# Mutating a minibinder against Hyphomicrobium thioredoxin

Target, a thioredoxin from Hyphomicrobium: MLALASNAQAAELIMVRQTGCSWCALWDREIGPIYPVSDEGRFAPLRHIDLRAPLPSFITKPVTVTPTFILVEDDREIGRITGYPGETFFWGMLSEIFELSSFGQNKPS

Starting binder, 75 residues: DDLDDLLAGFDEDEREMFRQMVDVYERTRDKLGLSSSEQLRELERFFERYRAENPEKAAASRAVLEEFLRRLRAQ

Here is the predicted structure of the unmutated complex.
């Protein structure tokens, strides 16, 4: 049990998705079981928003491709991943946008 | 550059997706080298799925894949 008592989870990873999205289903199979227990997932819990639903108002760039992943922290869009390019590419892209957030700056060293 | 010309026929979000894929691929290839066969298979699978779901953009997407492969070889 890693107890990071001062770790405030103010960030979220928004997954914009829709019914019938084959790329979303692929993500659910390949990443979905792993993300919640990853360091990234513990820092920024996943939140699903349907493509037809409104995004939080601070997200001003529209989404037309599903899935689209948006890292938000303190009511700001930190970065996004448009589409799902496969498992290896996804983790690489995720790591890069997470480095722009408090995740990249909150290391104990 | 050649990538921007190839992407002109795609939607704005699709152009962003392809640029992100190129950027990540270029940054990680030096660390992984030619031993990144799994990344290459994933790249090919991605474009196969894309063409199946977007047949009207099949030729354009093949050109994007070929540009990906050309950039891999340029190192």
């Amino acid at each position: 049990m890693l107890a990071l008592a001062s770790n405030a989870q103010a960030a979220e990873l928004i997954m914009v998705r829709q019914t019938g999205c084959s790329w979303c289903a692929l993500w659910d199979r390949e990443i979905g079981p792993i993300y919640p227990v990853s360091d990234e997932g513990r820092f920024a819990p996943l939140r699903h928003i349907d493509l037809r639903a409104p995004l939080p108002s601070f997200i001003t760039k529209p989404v037309t491709v599903t899935p689209t992943f948006i890292l938000v922290e303190d009511d700001r869009e930190i970065g996004r991943i448009t589409g799902y390019p496969g498992e290896t590419f996804f983790w690489g892209m995720l790591s890069e946008i997470f480095e722009l957030s408090s995740f990249g700056q909150n290391k104990p060293s | 550059d050649d990538l921007d010309d190839l992407l002109a026929g795609f939607d704005e979000d699709e152009r962003e997706m392809f640029r992100q894929m190129v950027d990540v691929y270029e940054r990680t290839r030096d660390k992984l080298g030619l031993s990144s066969s799994e990344q290459l298979r994933e790249l090919e699978r991605f474009f196969e799925r894309y063409r199946a779901e977007n047949p009207e953009k099949a030729a354009a997407s093949r050109a994007v894949l070929e540009e990906f492969l050309r950039r891999l070889r340029a190192q």

The site centred on target residues R80 to E96, including a hydrophobic patch formed by P85, F89 and M93. Target S22 and W23, and a loop bearing K61, T64 and V65, supplied further contacts. The binder met this surface with its second and third helices.

All structures were computed, and all effects on binding were predicted, not measured. Each design was made from the best one so far, called the template, and compared with it.

## 1. M17E/Q20E

M17E/Q20E, in helix 2, ranked worse than the starting template. M17 had rested on target T82 and G83, while Q20 hydrogen-bonded to the backbone of target R80 and T82 and touched M93. The mutant could not be placed reliably. Partly burying two negative charges may have been costly, but neither mutation was tested alone.

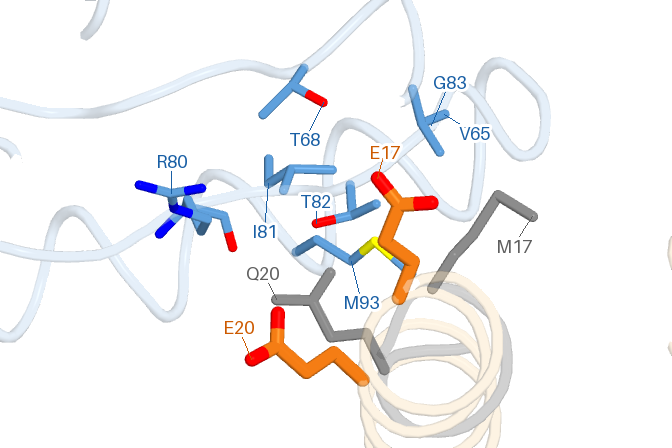
M17E/Q20E overlaid on the template's pose near target R80, T82 and G83, with old side chains gray, new ones orange and target residues blue. Throughout, dashed lines are the polar contacts of just the one model drawn; a bond that most other predictions lack is treated as absent in the text.

## 2. E53Q

E53Q left predicted binding essentially unchanged. In helix 3, glutamine kept the glutamate's hydrogen bonds to target S22 and W23 and added packing against W23, suggesting that these bonds did not need a charged partner.

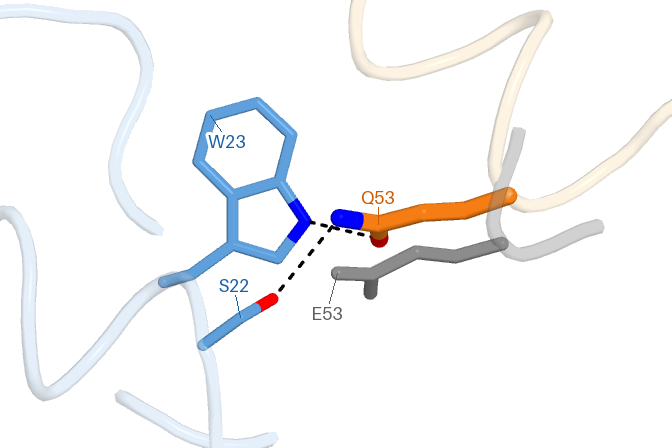
E53Q beside target S22 and W23.

## 3. V24I/Q39M

The calculation was indifferent to V24I/Q39M. In helix 2, isoleucine kept valine's contacts with target F89, G92 and M93 and also reached E96. In helix 3, methionine settled against target F89, which glutamine had only grazed. Binder E42 lost a hydrogen bond to the target T88 backbone, perhaps offsetting the extra packing.

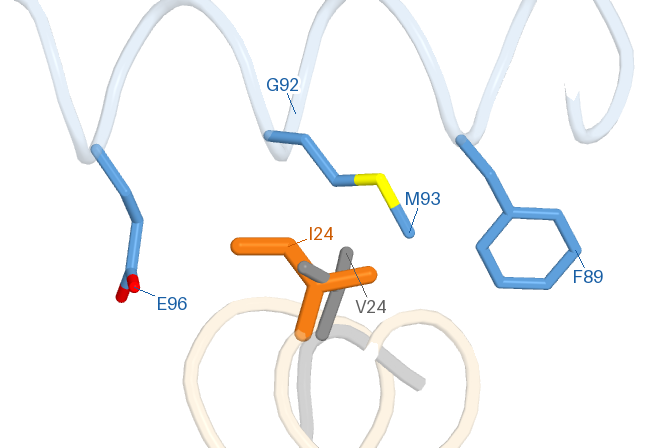
V24I among target F89, G92, M93 and E96.

## 4. F46Y

F46Y ranked level with the template. Either ring at this helix 3 position lay against target W23 and P85, and the added hydroxyl gained no hydrogen bond to the target.

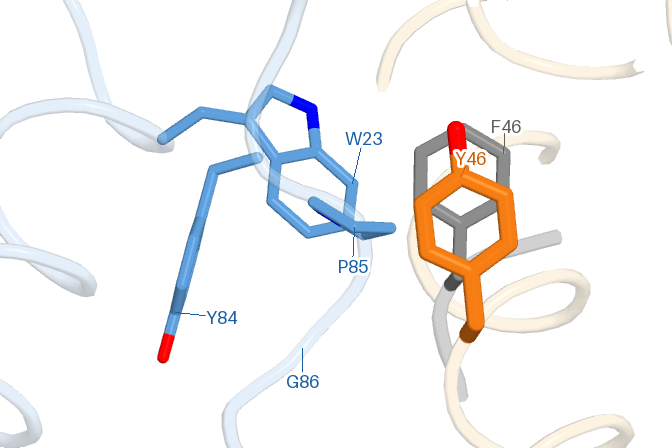
F46Y next to target W23 and P85.

## 5. E16R

The charge reversal E16R made little difference to predicted binding. A salt bridge from helix 2 to target K61 gave way to two neighbouring positive charges. The bridge apparently contributed little in this template, as is common for flexible ion pairs exposed to water.

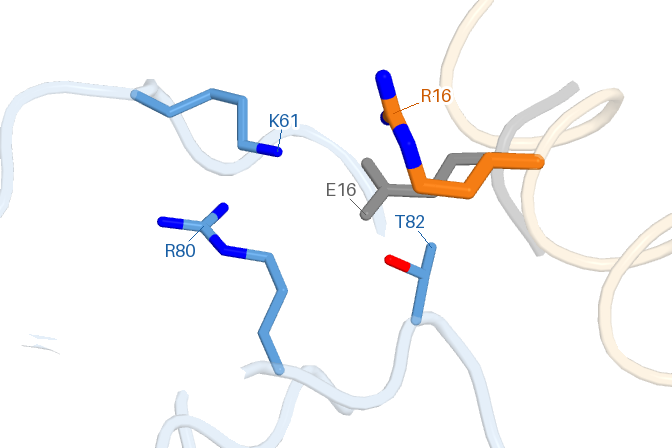
E16R near target K61, R80 and T82.

## 6. E42K/E53H

E42K/E53H, in helix 3, was predicted to diminish binding. E42 had hydrogen-bonded to the backbone of target E87 and T88 and to the T88 side chain, and E53 to target S22 and W23. No dependable model of the new complex emerged. A carboxylate suits the exposed backbone NH groups at the start of a target helix, whereas lysine cannot accept their hydrogen bonds. That could explain the decline, although E53H may have contributed.

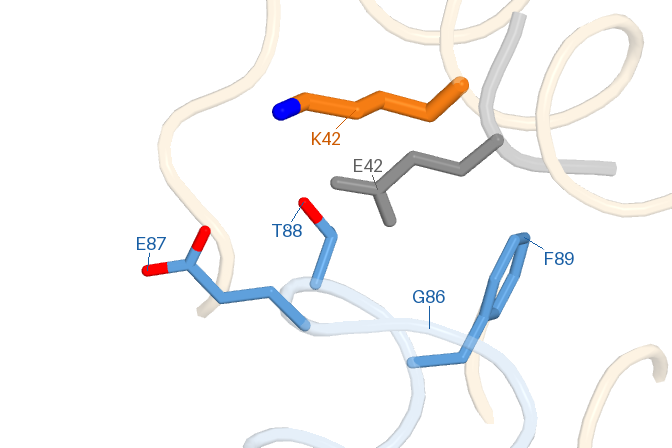
E42K beside target G86, E87, T88 and F89.

## 7. Q20L

Q20L was neither favored nor disfavored. Leucine gave up the hydrogen bonds to the target R80 and T82 backbone, stayed against M93 and reached E96. Nearby, binder D13 traded its hydrogen bonds to target T64 for a salt bridge with K61. The new contacts may have balanced the lost ones.

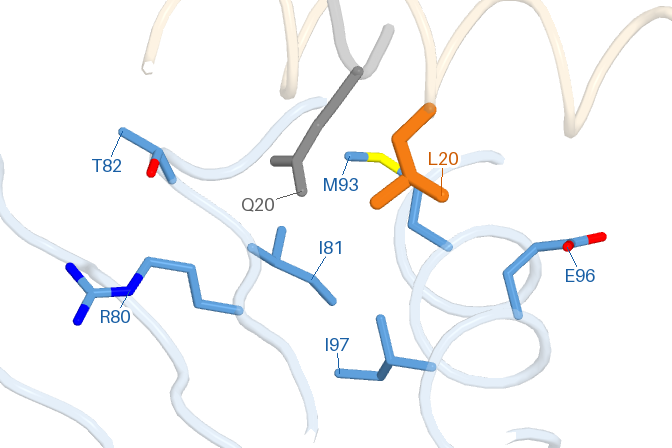
Q20L among target R80, T82, M93 and E96.

## 8. E14S

With E14S, the ranking held steady. Neither side chain at this helix 2 position made lasting contact with the target, although neighbouring binder D13 lost its hydrogen bond to the target T64 backbone.

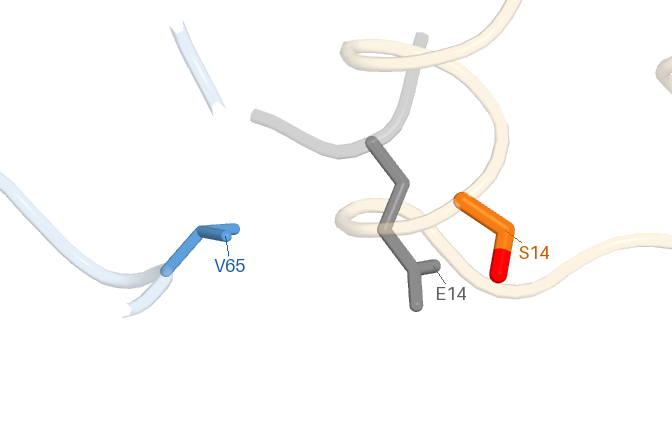
E14S shown with target V65.

## 9. R27H

R27H had no appreciable effect on predicted binding. Arginine had formed a salt bridge from helix 2 to target E96, while histidine found no consistent partner. Binder T28 now touched that glutamate, binder D23 brought a like charge near it, and binder V24 left target G92. The bridge seemed dispensable here.

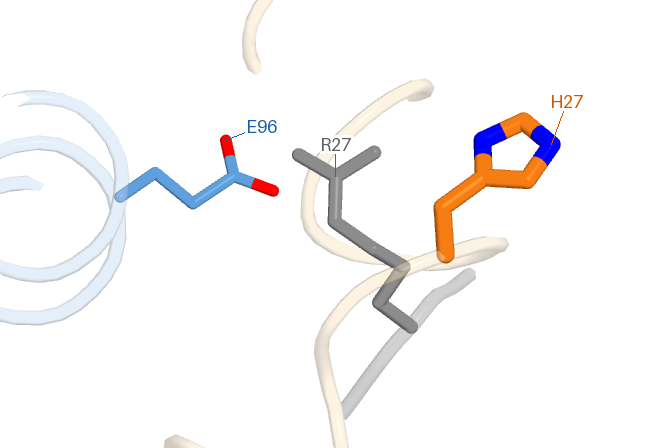
R27H shown with target E96.

## 10. F46W

F46W ranked about the same as the template. Tryptophan kept the packing against target W23 and P85 and hydrogen-bonded to the Y84 backbone. The binder shifted, bringing its L32 and L34 onto target F89 but losing some contacts with target M93, G92 and the T88 backbone. Making room for the larger ring seemed to cost as much as it gained.

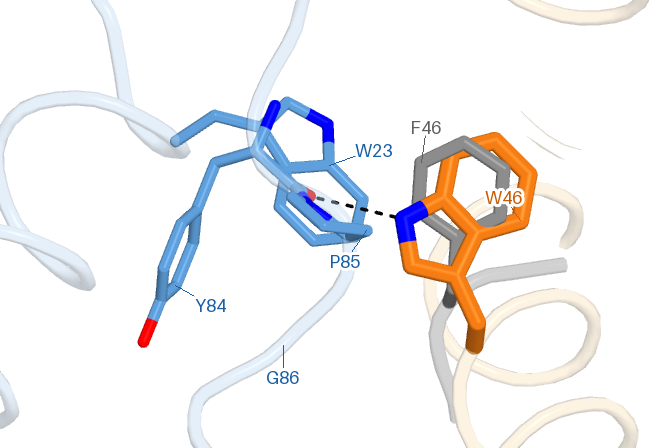
F46W beside target W23, Y84 and P85.

## 11. R49F

The calculation showed no preference for R49F. Arginine in helix 3 had leaned on target W23, and phenylalanine touched both W23 and L26. The broader hydrophobic contact brought no advantage, and the starting binder remained the template.

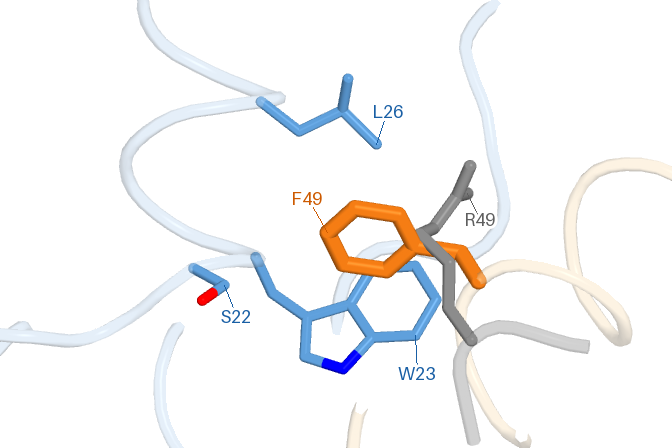
R49F near target S22, W23 and L26.

## 12. R49Q

R49Q was predicted to boost binding greatly and became the template. Glutamine lay against target W23 as arginine had, while binder E16 lost its salt bridge to target K61 and binder M21 parted from target M93. These contacts did not explain the gain. Since phenylalanine had also removed the positive charge, glutamine's smaller size or polar amide may have mattered.

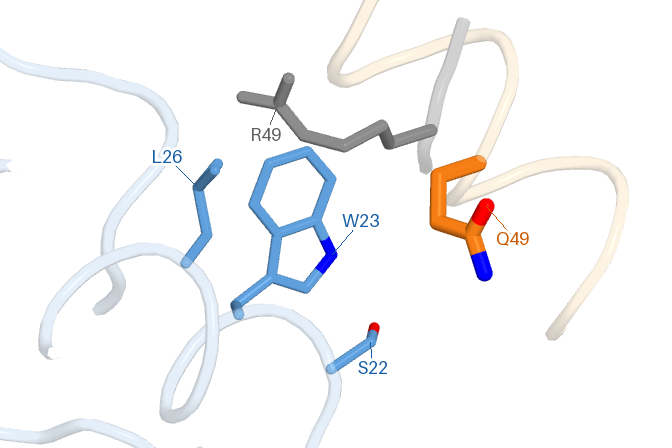
R49Q near target S22, W23 and L26.

## 13. F46L

F46L ranked far worse than the R49Q template and was dropped. Leucine still touched target W23 but exchanged P85 for Y84 and G86. The binder moved, drawing its M17 off target T82 toward W23 and V65 and breaking the bond from binder Q20 to the target R80 backbone. With tyrosine and tryptophan both tolerated earlier, a flat aromatic ring appeared important for spanning target W23 and P85.

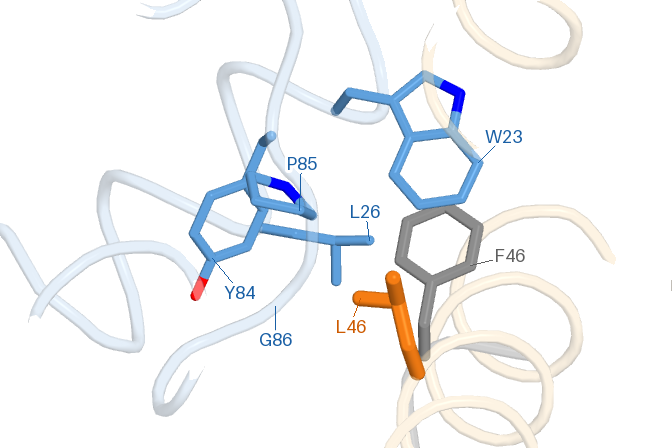
F46L near target W23, Y84, P85 and G86, with the template overlaid on the new pose.

## 14. D13G

The calculation strongly favored D13G, which joined R49Q in the template. Aspartate in helix 2 had hydrogen-bonded to target T64 and rested on V65. Glycine only brushed that loop, and binder E16 regained its salt bridge to target K61. Removing the side chain may have relieved crowding or avoided the cost of stripping water from a charge.

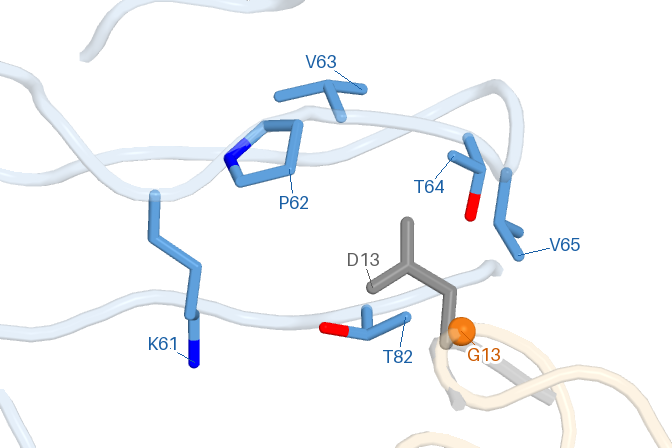
D13G beside target K61, T64, V65 and T82.

## 15. G13L/R27H

G13L/R27H was predicted to diminish binding sharply. It put bulk where glycine had skimmed target T64 and V65 and removed the arginine paired with target E96, and the mutant's placement was uncertain. R27H alone had been neutral on an earlier template, so crowding by leucine seemed the likelier cause, although G13L was not tested separately.

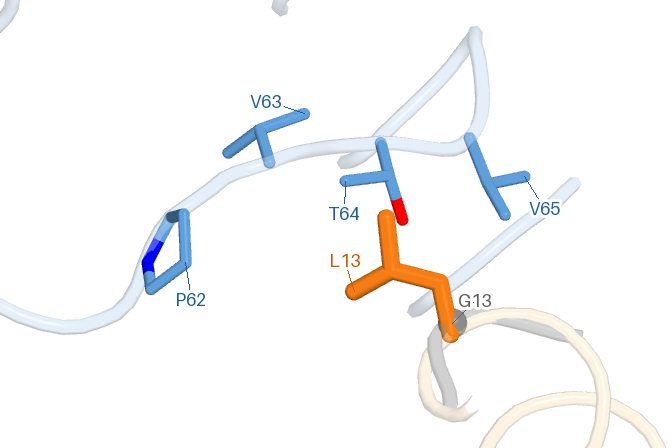
G13L overlaid on the template's pose near target P62, V63, T64 and V65.

## 16. Y25L/Q39L

Y25L/Q39L ranked far better, and both mutations were carried forward. In helix 2, L25 kept tyrosine's contact with target F89. In helix 3, L39 covered target T88 and F89, where glutamine had packed against T88 alone. Binder T28 gained contacts with target G92 and E96, and binder K31 with E96, while binder Q20 and V24 shed some packing. The leucines may have made a snugger hydrophobic pocket for target F89, but their separate contributions were unresolved.

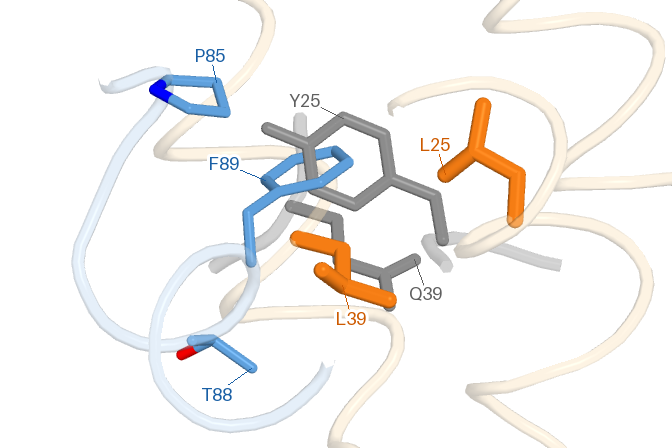
Y25L/Q39L around target P85, T88 and F89.

## 17. M17A/E42M

M17A/E42M was heavily disfavored, and the template was kept. M17 had covered target T82 and G83, while E42 hydrogen-bonded to the backbone of target E87, T88 and F89. The mutant had no trustworthy modelled position. Alanine offers little packing surface and methionine cannot replace a carboxylate's hydrogen bonds, so either mutation or both could have been responsible.

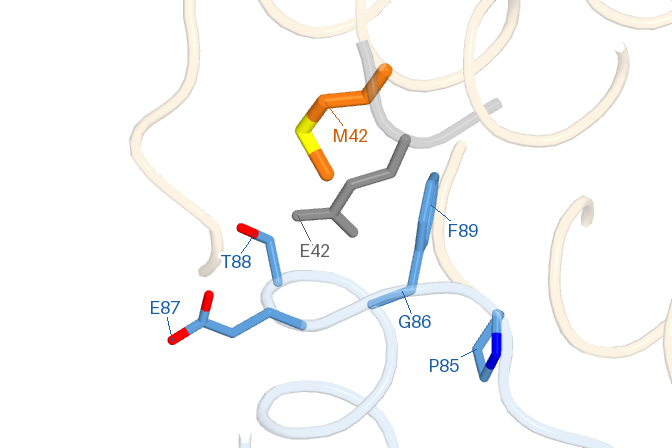
E42M beside target G86, E87, T88 and F89.

## The resulting binder and the target's preferences

The best design carried D13G/Y25L/Q39L/R49Q. It ranked far better than the starting binder, and its interface was predicted with confidence.

Final binder: DDLDDLLAGFDEGEREMFRQMVDVLERTRDKLGLSSSELLRELERFFEQYRAENPEKAAASRAVLEEFLRRLRAQ

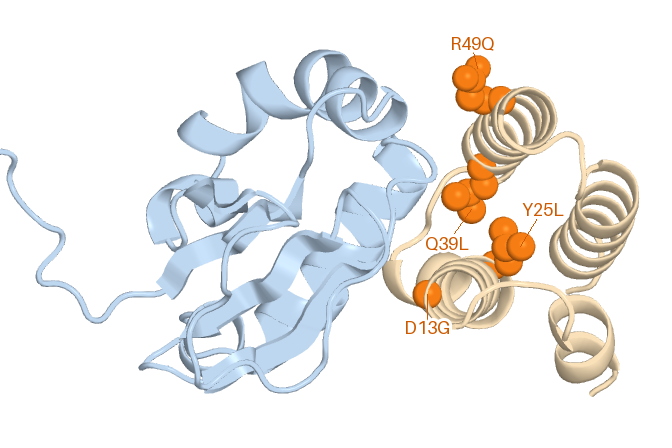
The final complex, with the target pale blue, the binder pale orange and side chains that differ from the start as orange spheres.

The predictions favored a hydrophobic cluster around target F89, built from binder M21, V24, L25, L39 and L43, with the two new leucines supported as a pair. They also favored an aromatic ring at binder position 46 against target W23 and P85, glutamine over arginine or phenylalanine at 49, and glycine at 13 beside the target's T64 loop.

Around this core, binder E42 capped the target helix beginning at E87, binder M17 covered target T82 and G83, and binder Q20 bonded to the target backbone. Keeping E42 and M17 looked prudent, although the evidence came only from double mutations. Binder positions 16, 20, 27 and 53 each tolerated a single substitution in the starting design.

The calculations argued against leucine at binder position 46 and, less directly, against bulk at 13, paired acids at 17 and 20, and loss of the carboxylate at 42. Overall, they appeared to favor a close fit with modestly sized side chains over simply adding contacts.